The target is an NF038129 family PEP-CTERM protein from Massilia, possibly just one domain of it: MFDIKKIITKALLAVTFALGATAAWAGPSYHVAFDTSKFAGADGAMYFGFNSKKAATTAFAQVSNFSAGFEEEVIRGGSVFGDIPGAVIFSNSGEDNYLLQAVKLGGLLSFDVQFSGDFETFPGAMGALFGVALVDLSSNEYFGHDGNLVEFLLQPPNGNGDPSTTTIDTPTRIVTVTINAVPEPSDLLLVMTGLGLVALVRRRSNKAAH

The starting binder is an antibody Fv: VH: EVQLVESGGGLVQPGGSLRLSCAASEFTFSKSALSWVRQAPGKGLEWVSVINYRGKAFYADSVKGRFTISRDNSKNTLYLQMNSLRAEDTGVYYCARNNPFRFDYWGQGTLVTVSS VL: DIQMTQSPSSLSASVGDRVTITCQASQDIGRQVNWYQQKPGKAPKLLIFDAELEKTGVPSRFSASGSGTDFTFTISSLQPEDIATYYCHQRNGSSSTFGQGTRLEIK

Predicted structure:
């Protein structure tokens, strides 16, 4: 059966690594806000897509903390788990992963998004893209821009010592993206962050630790 | 897996009418947008019409006023009523499901021939 | 309406050749381009969406790239089963436009 000493050791190592890598593993959380004031009275939906090339390393997009104004789901496809207003998790493992959610236009619509998965630490050539658009449900046209209003391009480490990156594109002023404040580590978290940084350096990959 | 099966194609004279059907399965039909796309013999693809999940319809200019797209969510069936048919309407008609920006699943098509 | 100009209209190539097909939009459409394969006598099949993303199960020899107005589709090493007509496609709201197609044949 299980050795209690081994179980306790594994739990302590997991907690130590989780605390030290909390800043590294739980990369920044982004606050995404849409000023829809120009579209008041229109019948709209928000489209979320999270897709990658077939050879891409595994990635997840967790979307949460939805503002007021998110209404019923219209349709989803692929690897999309959970429901608004709860957290919704997209995986790039599916074949065309998306959610179309009805929204009330005219005010501020917002959510938080956080990315995780193997792309942060394992080298690869292929990225994943999280894109968000506004669609007029009556005409099926885009609001504000022909295409996504915000895109997050997740790139894994490239094997040449370059870390993973998240590139953000907002082609219009309708969308603002801010990084949510990350609490400063306590003395204990500084030790855990240091241990996480050592692990990241050993792999020669990943974002800088906090 | 998503399935779309078209039927109702055939031979019709100019000025005639024909009704196409597309039976759908393996997805939530009532929450999907669906299109008709046609292909004249030896020619490229031409979008014909779309109906959104709330039943609002849109048409290519070439068929506006002559064709009517509709859906019956209780039967998981998409329809295309084609009136005042012309020789240029000849082709294979495909039913396709819209992910809002692309046609992710297609039926096998049904042939419509408009000939005197 | 957005026009999609595809070239060439037909192409003959040998097995193992690199094949390139181009598509030009009449205005900037970002990455809103899809590529379909239609084998003889069959329905179209979506291969690539959002300019460069391959559907699951698409062979690695297929790729695409581009943004704005200029888009390319490439088969890195042509195989006999790749005989088909290839279409680029854009969808802007209720409007949808295909390129005229590129008929690909093996020499």
């Amino acid at each position: 059966m299980f050795d209690i000493k081994k179980i306790i050791t594994k739990a302590l190592l997991a907690v130590t690594f989780a605390l030290g890598a909390t800043a590294a593993w739980a990369g920044p959380s982004y606050h995404v806000a849409f000023d829809t004031s120009k579209f008041a009275g229109a019948d709209g939906a928000m489209y979320f897509g999270f897709n990658s090339k077939k050879a891409a390393t595994t990635a997840f997009a967790q979307v949460s903390n939805f503002s007021a104004g998110f209404e019923e789901e219209v349709i989803r496809g692929g690897s999309v788990f959970g429901d608004i207003p709860g957290a919704v998790i997209f995986s790039n493992s599916g074949e065309d992963n998306y959610l179309l959610q009805a929204v009330k236009l005219g005010g501020l619509l917002s959510f938080d998004v956080q990315f995780s998965g193997d792309f942060e630490t394992f080298p690869g050539a292929m990225g994943a893209l999280f894109g968000v658009a506004l669609v007029d449900l009556s005409s099926n046209e885009y609001f504000g821009h022909d295409g996504n209003l915000v895109e997050f391009l997740l790139q894994p480490p490239n094997g040449n010592g370059d870390p993973s990156t998240t590139t953000i594109d907002t082609p219009t002023r309708i969308v603002t993206v801010t990084i949510n404040a990350v609490p400063e580590p306590s003395d204990l978290l500084l030790v855990m962050t240091g241990l996480g940084l050592v692990a990241l350096v050993r792999r020669r990959s990943n974002k800088a630790a906090h | 897996e998503v399935q779309l099966v078209e039927s109702g194609g055939g031979l019709v004279q100019p000025g005639g009418s024909l009704r196409l059907s597309c039976a759908a399965s393996e997805f939530t039909f009532s929450k999907s947008a669906l299109s008709w796309v046609r292909q004249a013999p030896g020619k490229g693809l031409e979008w014909v019409s779309v109906i959104n999940y709330r039943g609002k319809a849109f048409y290519a200019d070439s068929v506006k006023g002559r064709f009517t797209i509709s859906r019956d969510n209780s039967k998981n069936t998409l329809y295309l009523q084609m009136n005042s048919l012309r020789a240029e309407d000849t082709g294979v008609y495909y039913c396709a499901r819209n992910n809002p920006f692309r046609f992710d699943y297609w039926g096998q098509g049904t042939l419509v021939t408009v000939s005197s | 309406d957005i026009q999609m100009t595809q070239s060439p209209s037909s192409l003959s190539a040998s097995v193992g050749d690199r094949v390139t097909i181009t598509c030009q939009a009449s205005q900037d459409i970002g990455r809103q381009v899809n590529w379909y394969q239609q084998k003889p006598g069959k329905a179209p099949k979506l291969l690539i969406f959002d300019a460069e993303l391959e559907k699951t199960g698409v062979p690695s020899r297929f790729s695409a790239s581009g943004s704005g107005t200029d888009f390319t589709f490439t088969i890195s090493s042509l195989q006999p089963e790749d005989i088909a007509t290839y279409y680029c496609h854009q969808r802007n709201g209720s409007s949808s436009t295909f390129g005229q197609g590129t008929r690909l044949e093996i020499k």

The site combines target strands carrying Y47, Y98 and V135 with several largely polar loops. Heavy-chain CDR-H3 lies over those strands, CDR-H2 meets the loop around target L137, and the light chain reaches from target K53 and E95 across to N140 and Y142. Binder residues are labelled by chain and numbered sequentially along it, without an antibody numbering scheme. All structures and outcomes here are predictions from a model, and none has been checked at the bench. Each mutant is built on the template, the best design so far, and compared with it.

All told, the mutant with heavy-chain K56N and light-chain G93K is predicted to bind the target far more strongly. Heavy-chain K56 rested against target S138, whereas asparagine hydrogen-bonds to the backbone of L137. Light-chain G93 had a backbone hydrogen bond with target N140, and lysine instead forms a salt bridge with D146. Heavy-chain R54 also gains a salt bridge to target E72, while hydrogen bonds to D96 and S139 disappear elsewhere. The new charge pairs plausibly help, but neither mutation can be credited separately. Both enter the template.

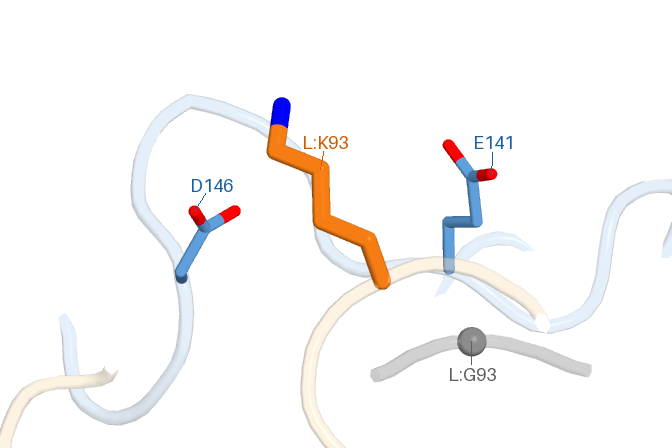
Light-chain G93K near target E141 and D146, with the old binder laid onto the new pose, the old residue gray, the new one orange and the target blue. These views use one predicted model apiece and draw its polar contacts as dashes; some don't hold up in repeat predictions, and the text doesn't count them.

With heavy-chain N52S, predicted binding comes out stronger than for the template. Asparagine hydrogen-bonded to the backbone of target L137, and serine reaches that of S138 too. Heavy-chain Y53 and R54 gain backbone hydrogen bonds with target L137, although N56 loses its bond there. The smaller side chain probably lets the two loops settle closer together. N52S is carried forward.

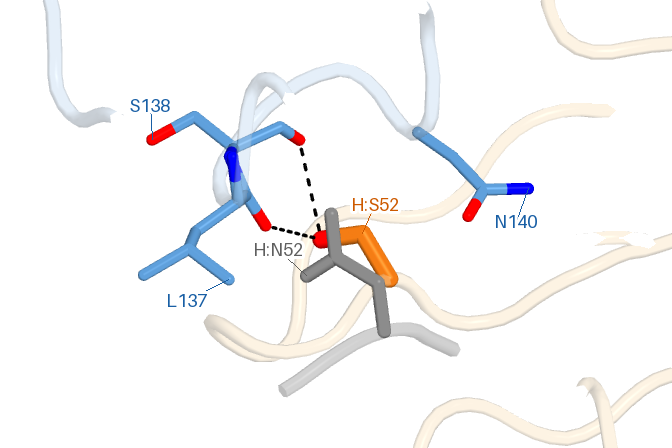
Heavy-chain N52S beside target L137, S138 and N140.

Pairing heavy-chain P100M with light-chain L53F is expected to leave binding about unchanged. Methionine keeps proline's contact with target Y47 and adds L100 and V135. Phenylalanine, like leucine, lies against target N51 and S52, and extends to L129. Heavy-chain R97, however, loses a hydrogen bond to target Y98. The added hydrophobic contact brings no net benefit, and the template stays.

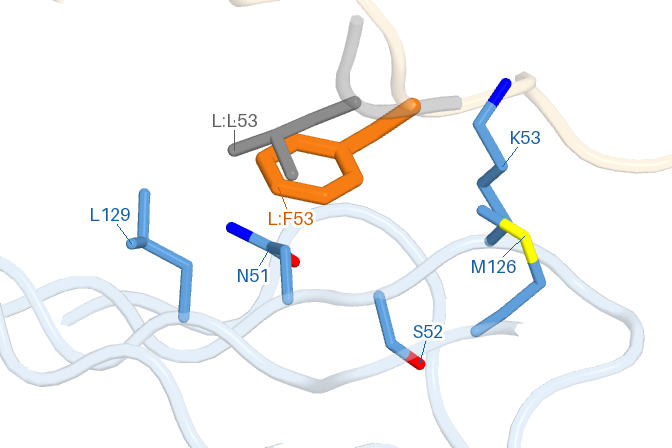
Light-chain L53F with target N51, S52, K53, M126 and L129.

The mutant combining heavy-chain S52A with light-chain Q32N and L53E is predicted to bind more weakly. Alanine lacks the hydroxyl that bonded to the backbone of target L137 and S138. The shorter light-chain N32 loses glutamine's hydrogen bond to target Y142 and only grazes D146. Light-chain E53 leaves target N51 and S52 and puts a charge against the nonpolar L129. Any of these could contribute, and none is kept.

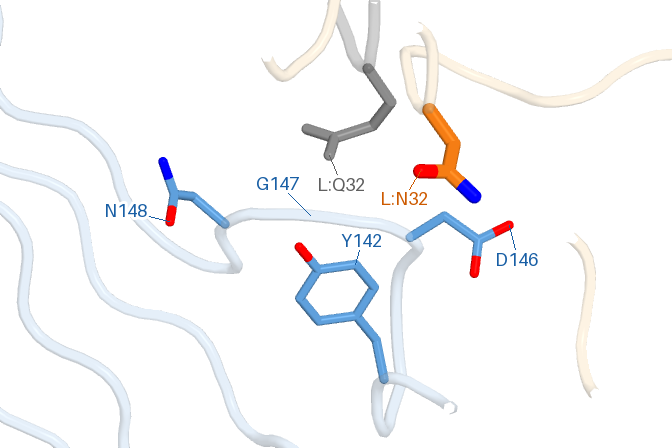
Light-chain Q32N near target Y142, D146, G147 and N148.

With heavy-chain K31R, computed binding is about equal to the template's. Arginine retains lysine's contact with target V74 and adds hydrogen bonds to the backbone of E73 and V74. Such bonds may do little more than replace those made with water, and lysine stays.

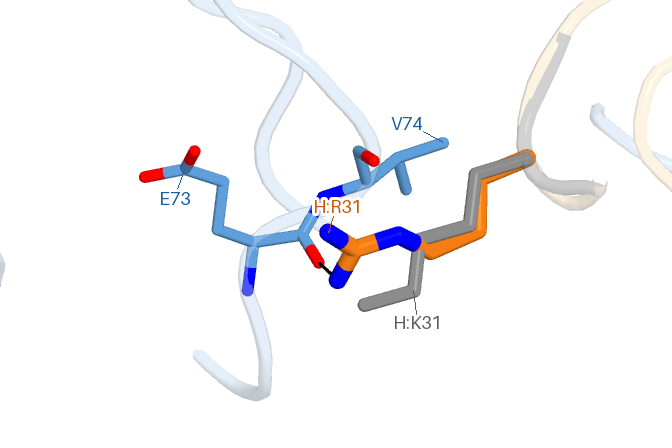
Heavy-chain K31R beside target E73 and V74.

The prediction is that heavy-chain P100M, taken alone, weakens binding. Methionine touches target V135 and Y142 as well as Y47, but heavy-chain F101 loses V135, and hydrogen bonds to target L137 and Y98 vanish. Proline restricts the backbone and may hold CDR-H3 in a useful shape, so it remains. Because the same mutation was neutral alongside light-chain L53F, that phenylalanine probably offset a cost.

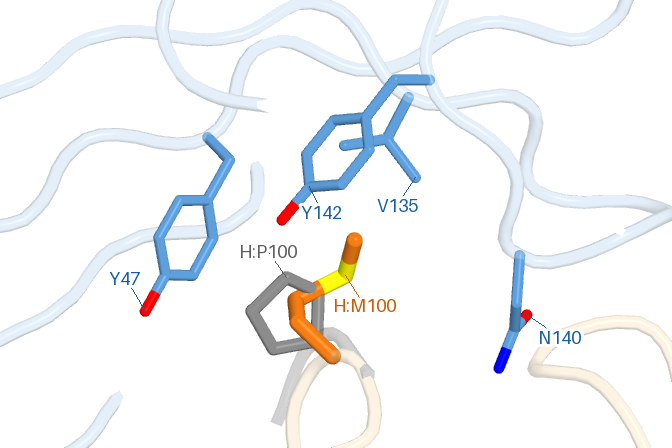
Heavy-chain P100M among target Y47, V135, N140 and Y142.

Overall, the mutant with heavy-chain F58H and light-chain R31K is predicted to bind no differently. Histidine keeps the ring contact with target S139 and adds hydrogen bonds to the backbone of S138 and S139, while heavy-chain N56 loses its bond to S138. Lysine preserves arginine's salt bridge with target E151. This looks like an even exchange, and the template is unchanged.

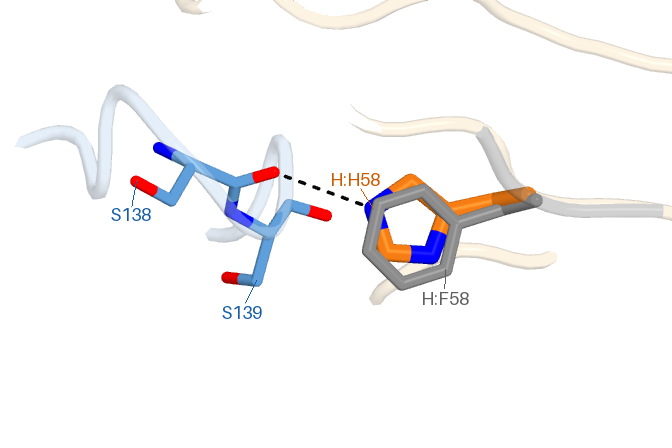
Heavy-chain F58H beside target S138 and S139.

With heavy-chain A33P and light-chain S94P, modelled binding comes out weaker. Heavy-chain residue 33 only brushes target N140 before and after, while light-chain P94 makes firmer contact with target E141 than serine did. Elsewhere, heavy-chain S52 and R97 lose hydrogen bonds to target L137 and Y98. Either proline might distort its loop and disturb its neighbors, and both are dropped.

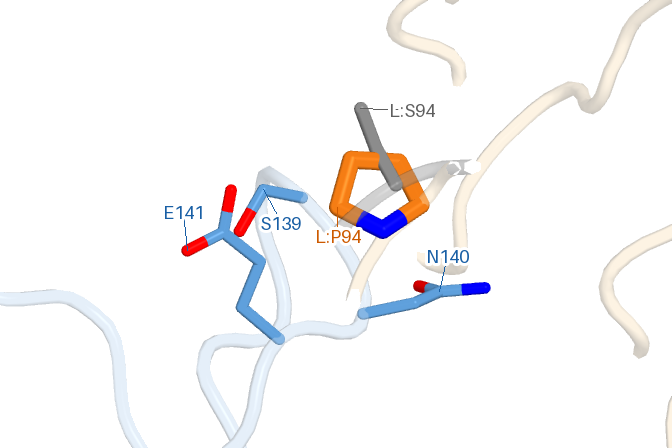
Light-chain S94P near target S139, N140 and E141.

Heavy-chain A33S and R54I, together with light-chain E52A, are expected to weaken binding greatly. The mutant cannot be placed reliably on the target, so only the old contacts offer clues. Heavy-chain A33 hardly met the target, but R54 formed a salt bridge with target D43 and lay along L137 and S138, and light-chain E52 paired with target K53. Removing both charges is a plausible cause, though the effects cannot be separated. The template stands.

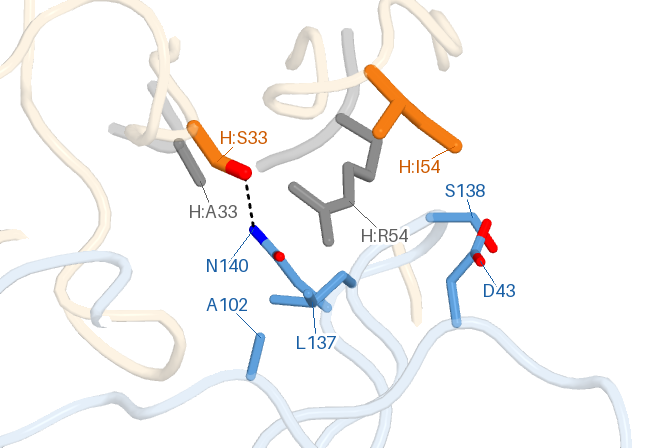
Heavy-chain R54I and A33S, shown with target D43, A102, L137, S138 and N140.

All told, the mutant with heavy-chain F58I and light-chain E54A has about the same predicted affinity. Isoleucine takes over phenylalanine's contact with target S139. Alanine gives up glutamate's contacts with target K53 and K54 but keeps the backbone hydrogen bond to S52, which needs no particular side chain. Both positions appear tolerant, and neither mutation is adopted.

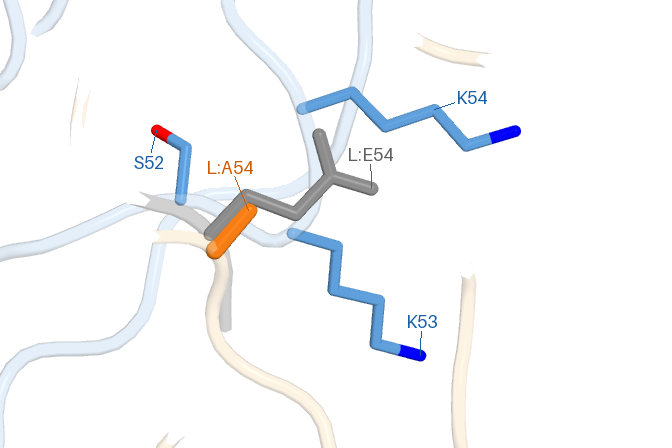
Light-chain E54A beside target S52, K53 and K54.

With heavy-chain N99L, predicted binding is level with the template's. Leucine still rests on target Y98 but cannot make asparagine's hydrogen bond to Y47. Heavy-chain F101 shifts from target V135, N140 and E141 toward Y47 and A133, and gains a backbone hydrogen bond to Y142. Heavy-chain position 99 apparently need not be polar, although the template keeps asparagine.

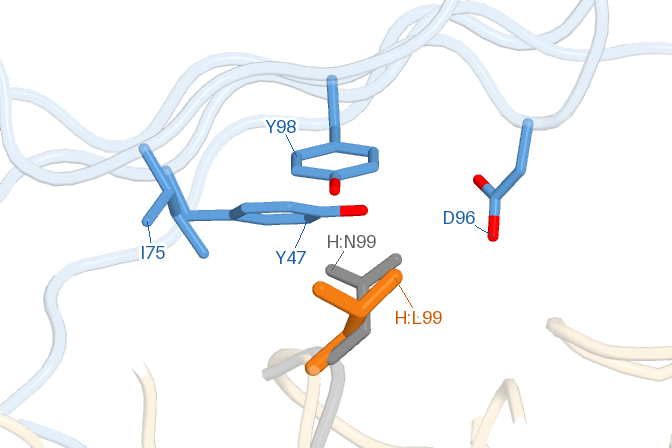
Heavy-chain N99L among target Y47, I75, D96 and Y98.

My reading of the prediction is that light-chain R31S leaves binding essentially unchanged. Arginine formed a salt bridge with target E151, whereas serine makes no consistent contact. That charge pair seems dispensable, perhaps because water solvates both partners well. The template is retained.

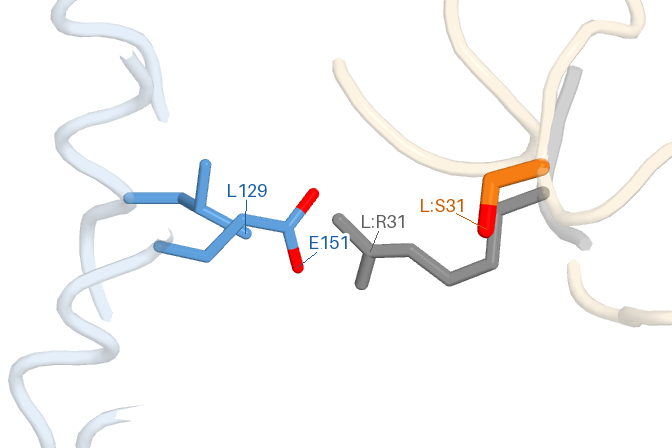
Light-chain R31S with target L129 and E151.

The mutant with heavy-chain N99F and P100I is computed to bind more weakly. Phenylalanine lies against target Y47 and Y98, and isoleucine adds target L100 to proline's contact with Y47. However, Y47 loses its hydrogen bonds from both heavy-chain N99 and R102. Crowding around this tyrosine or the removal of proline could be responsible, and the pair is set aside.

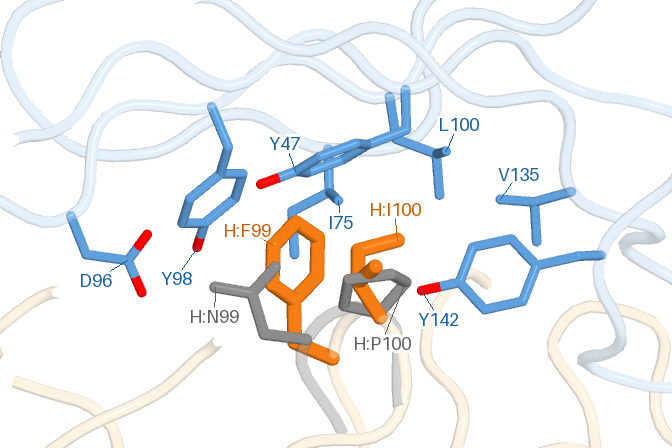
Heavy-chain N99F and P100I with target Y47, I75, D96, Y98, L100, V135 and Y142.

With heavy-chain P100M and light-chain Q32N and L53F, predicted binding comes out about equal to the template's. Methionine spreads from target Y47 to Y98 and L100, and phenylalanine again reaches L129. Light-chain N32 swaps glutamine's hydrogen bond to target Y142 for one to the backbone of D146. The outcome matches the earlier P100M and L53F pair, suggesting that Q32N costs little in this setting. Nothing is carried forward.

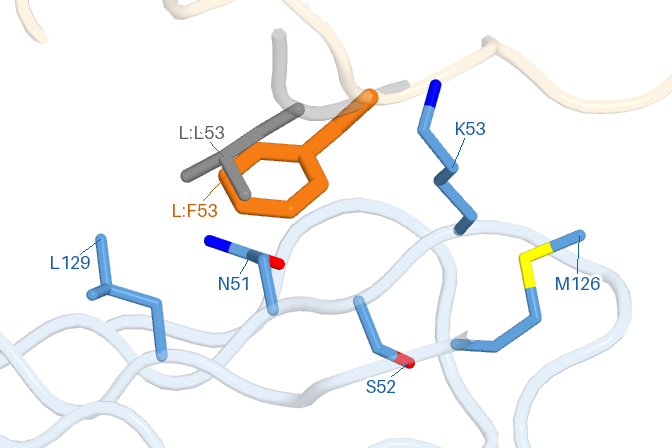
Light-chain L53F alongside target N51, S52, K53, M126 and L129.

The combination of heavy-chain R97E and D104I with light-chain F49N is expected to weaken binding sharply. Heavy-chain E97 loses arginine's hydrogen bond to target Y98 and scarcely reaches I75. Isoleucine removes a negative charge near target D96, but light-chain N49 abandons the contacts that phenylalanine made with N51 and D96. Any relief of repulsion seems outweighed. Heavy-chain R97 and D104 also flank CDR-H3, where such residues often pair to support the loop. All three mutations are discarded.

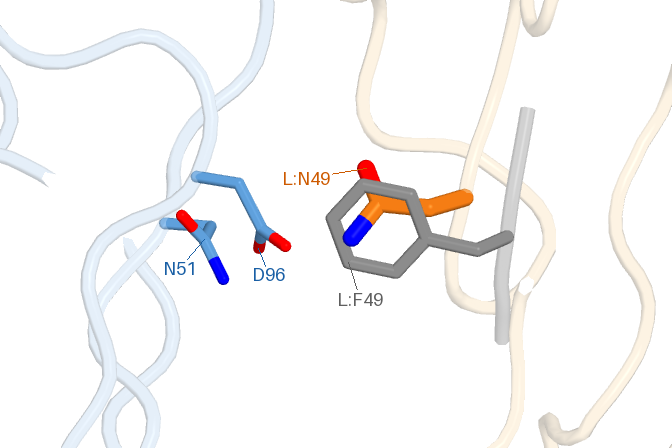
Light-chain F49N near target N51 and D96.

All told, the heavy-chain N99R mutant is predicted to bind far more weakly. Arginine stays against target Y98 and hydrogen-bonds to it, while the bonds from heavy-chain N99 to target Y47 and from heavy-chain R97 to Y98 are lost. Heavy-chain F101 moves much as it did with the neutral N99L, so the contacts hardly explain so large a drop. A bulky positive charge may be poorly accommodated so close to heavy-chain R97 and R102. The template stays.

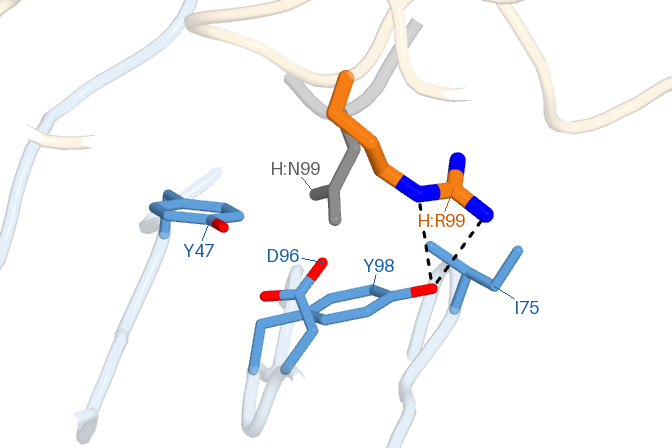
Heavy-chain N99R among target Y47, I75, D96 and Y98.

With heavy-chain N99M and light-chain L53F and R91K, predicted binding comes out stronger than for the template. Methionine gives up the hydrogen bond to target Y47 but keeps Y98 and reaches I75, a nonpolar setting suited to a flexible, uncharged side chain. Phenylalanine once more adds target L129. Light-chain R91 only skimmed the target, whereas K91 bonds to target Y142 through its backbone. Heavy-chain F101 again shifts toward target Y47 and A133. Earlier comparisons suggest that L53F contributes, but the gain here belongs to the set, and all three are kept.

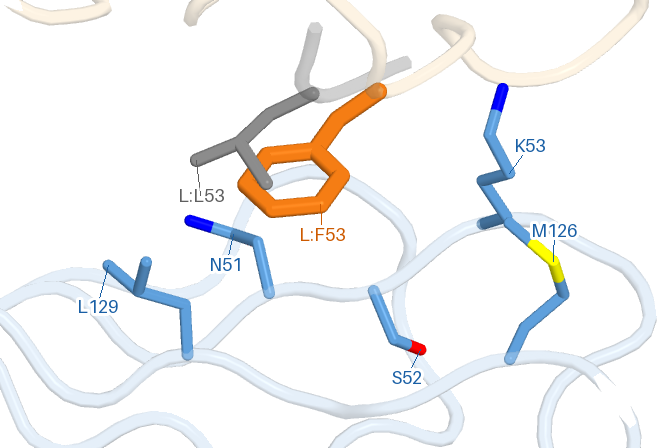
Light-chain L53F next to target N51, S52, K53, M126 and L129.

This mutant is the best design overall and is predicted to bind far more strongly than the starting Fv. It carries heavy-chain N52S, K56N and N99M with light-chain L53F, R91K and G93K.

Its sequence is: VH: EVQLVESGGGLVQPGGSLRLSCAASEFTFSKSALSWVRQAPGKGLEWVSVISYRGNAFYADSVKGRFTISRDNSKNTLYLQMNSLRAEDTGVYYCARNMPFRFDYWGQGTLVTVSS VL: DIQMTQSPSSLSASVGDRVTITCQASQDIGRQVNWYQQKPGKAPKLLIFDAEFEKTGVPSRFSASGSGTDFTFTISSLQPEDIATYYCHQKNKSSSTFGQGTRLEIK

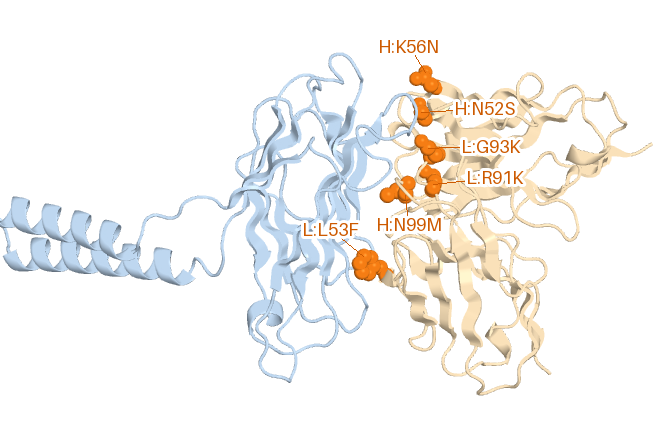
The whole final complex, with the target pale blue, the binder pale orange and side chains that differ from the start as orange spheres.

For this target, the predictions favor a hydrophobic center ringed by well-placed polar groups. In the heavy chain, P100 and F101 cover target Y47, V135 and Y142, while R102 bonds to Y47 and pairs with D96. Heavy-chain position 99 does best as an uncharged residue of moderate size against target Y98, with methionine in the best combination. The target loop at L137 and S138 suits small hydrogen-bonding side chains, namely heavy-chain S52 and N56, beside an R54 that reaches target D43 and E72. In the light chain, the favored design sets aromatic rings at positions 49 and 53 against target N51, with the latter extending to L129, and lysines at 91 and 93 by target Y142 and D146.

Heavy-chain positions 31 and 58 and light-chain positions 31 and 54 appear more forgiving. The predictions argue against arginine at heavy-chain 99 and against replacing heavy-chain P100 merely to add contacts. With less certainty, since these changes came in groups, they also discourage new prolines at heavy-chain 33 and light-chain 94, removing the charges of heavy-chain R54 and light-chain E52, and disturbing heavy-chain R97 and D104 or light-chain F49.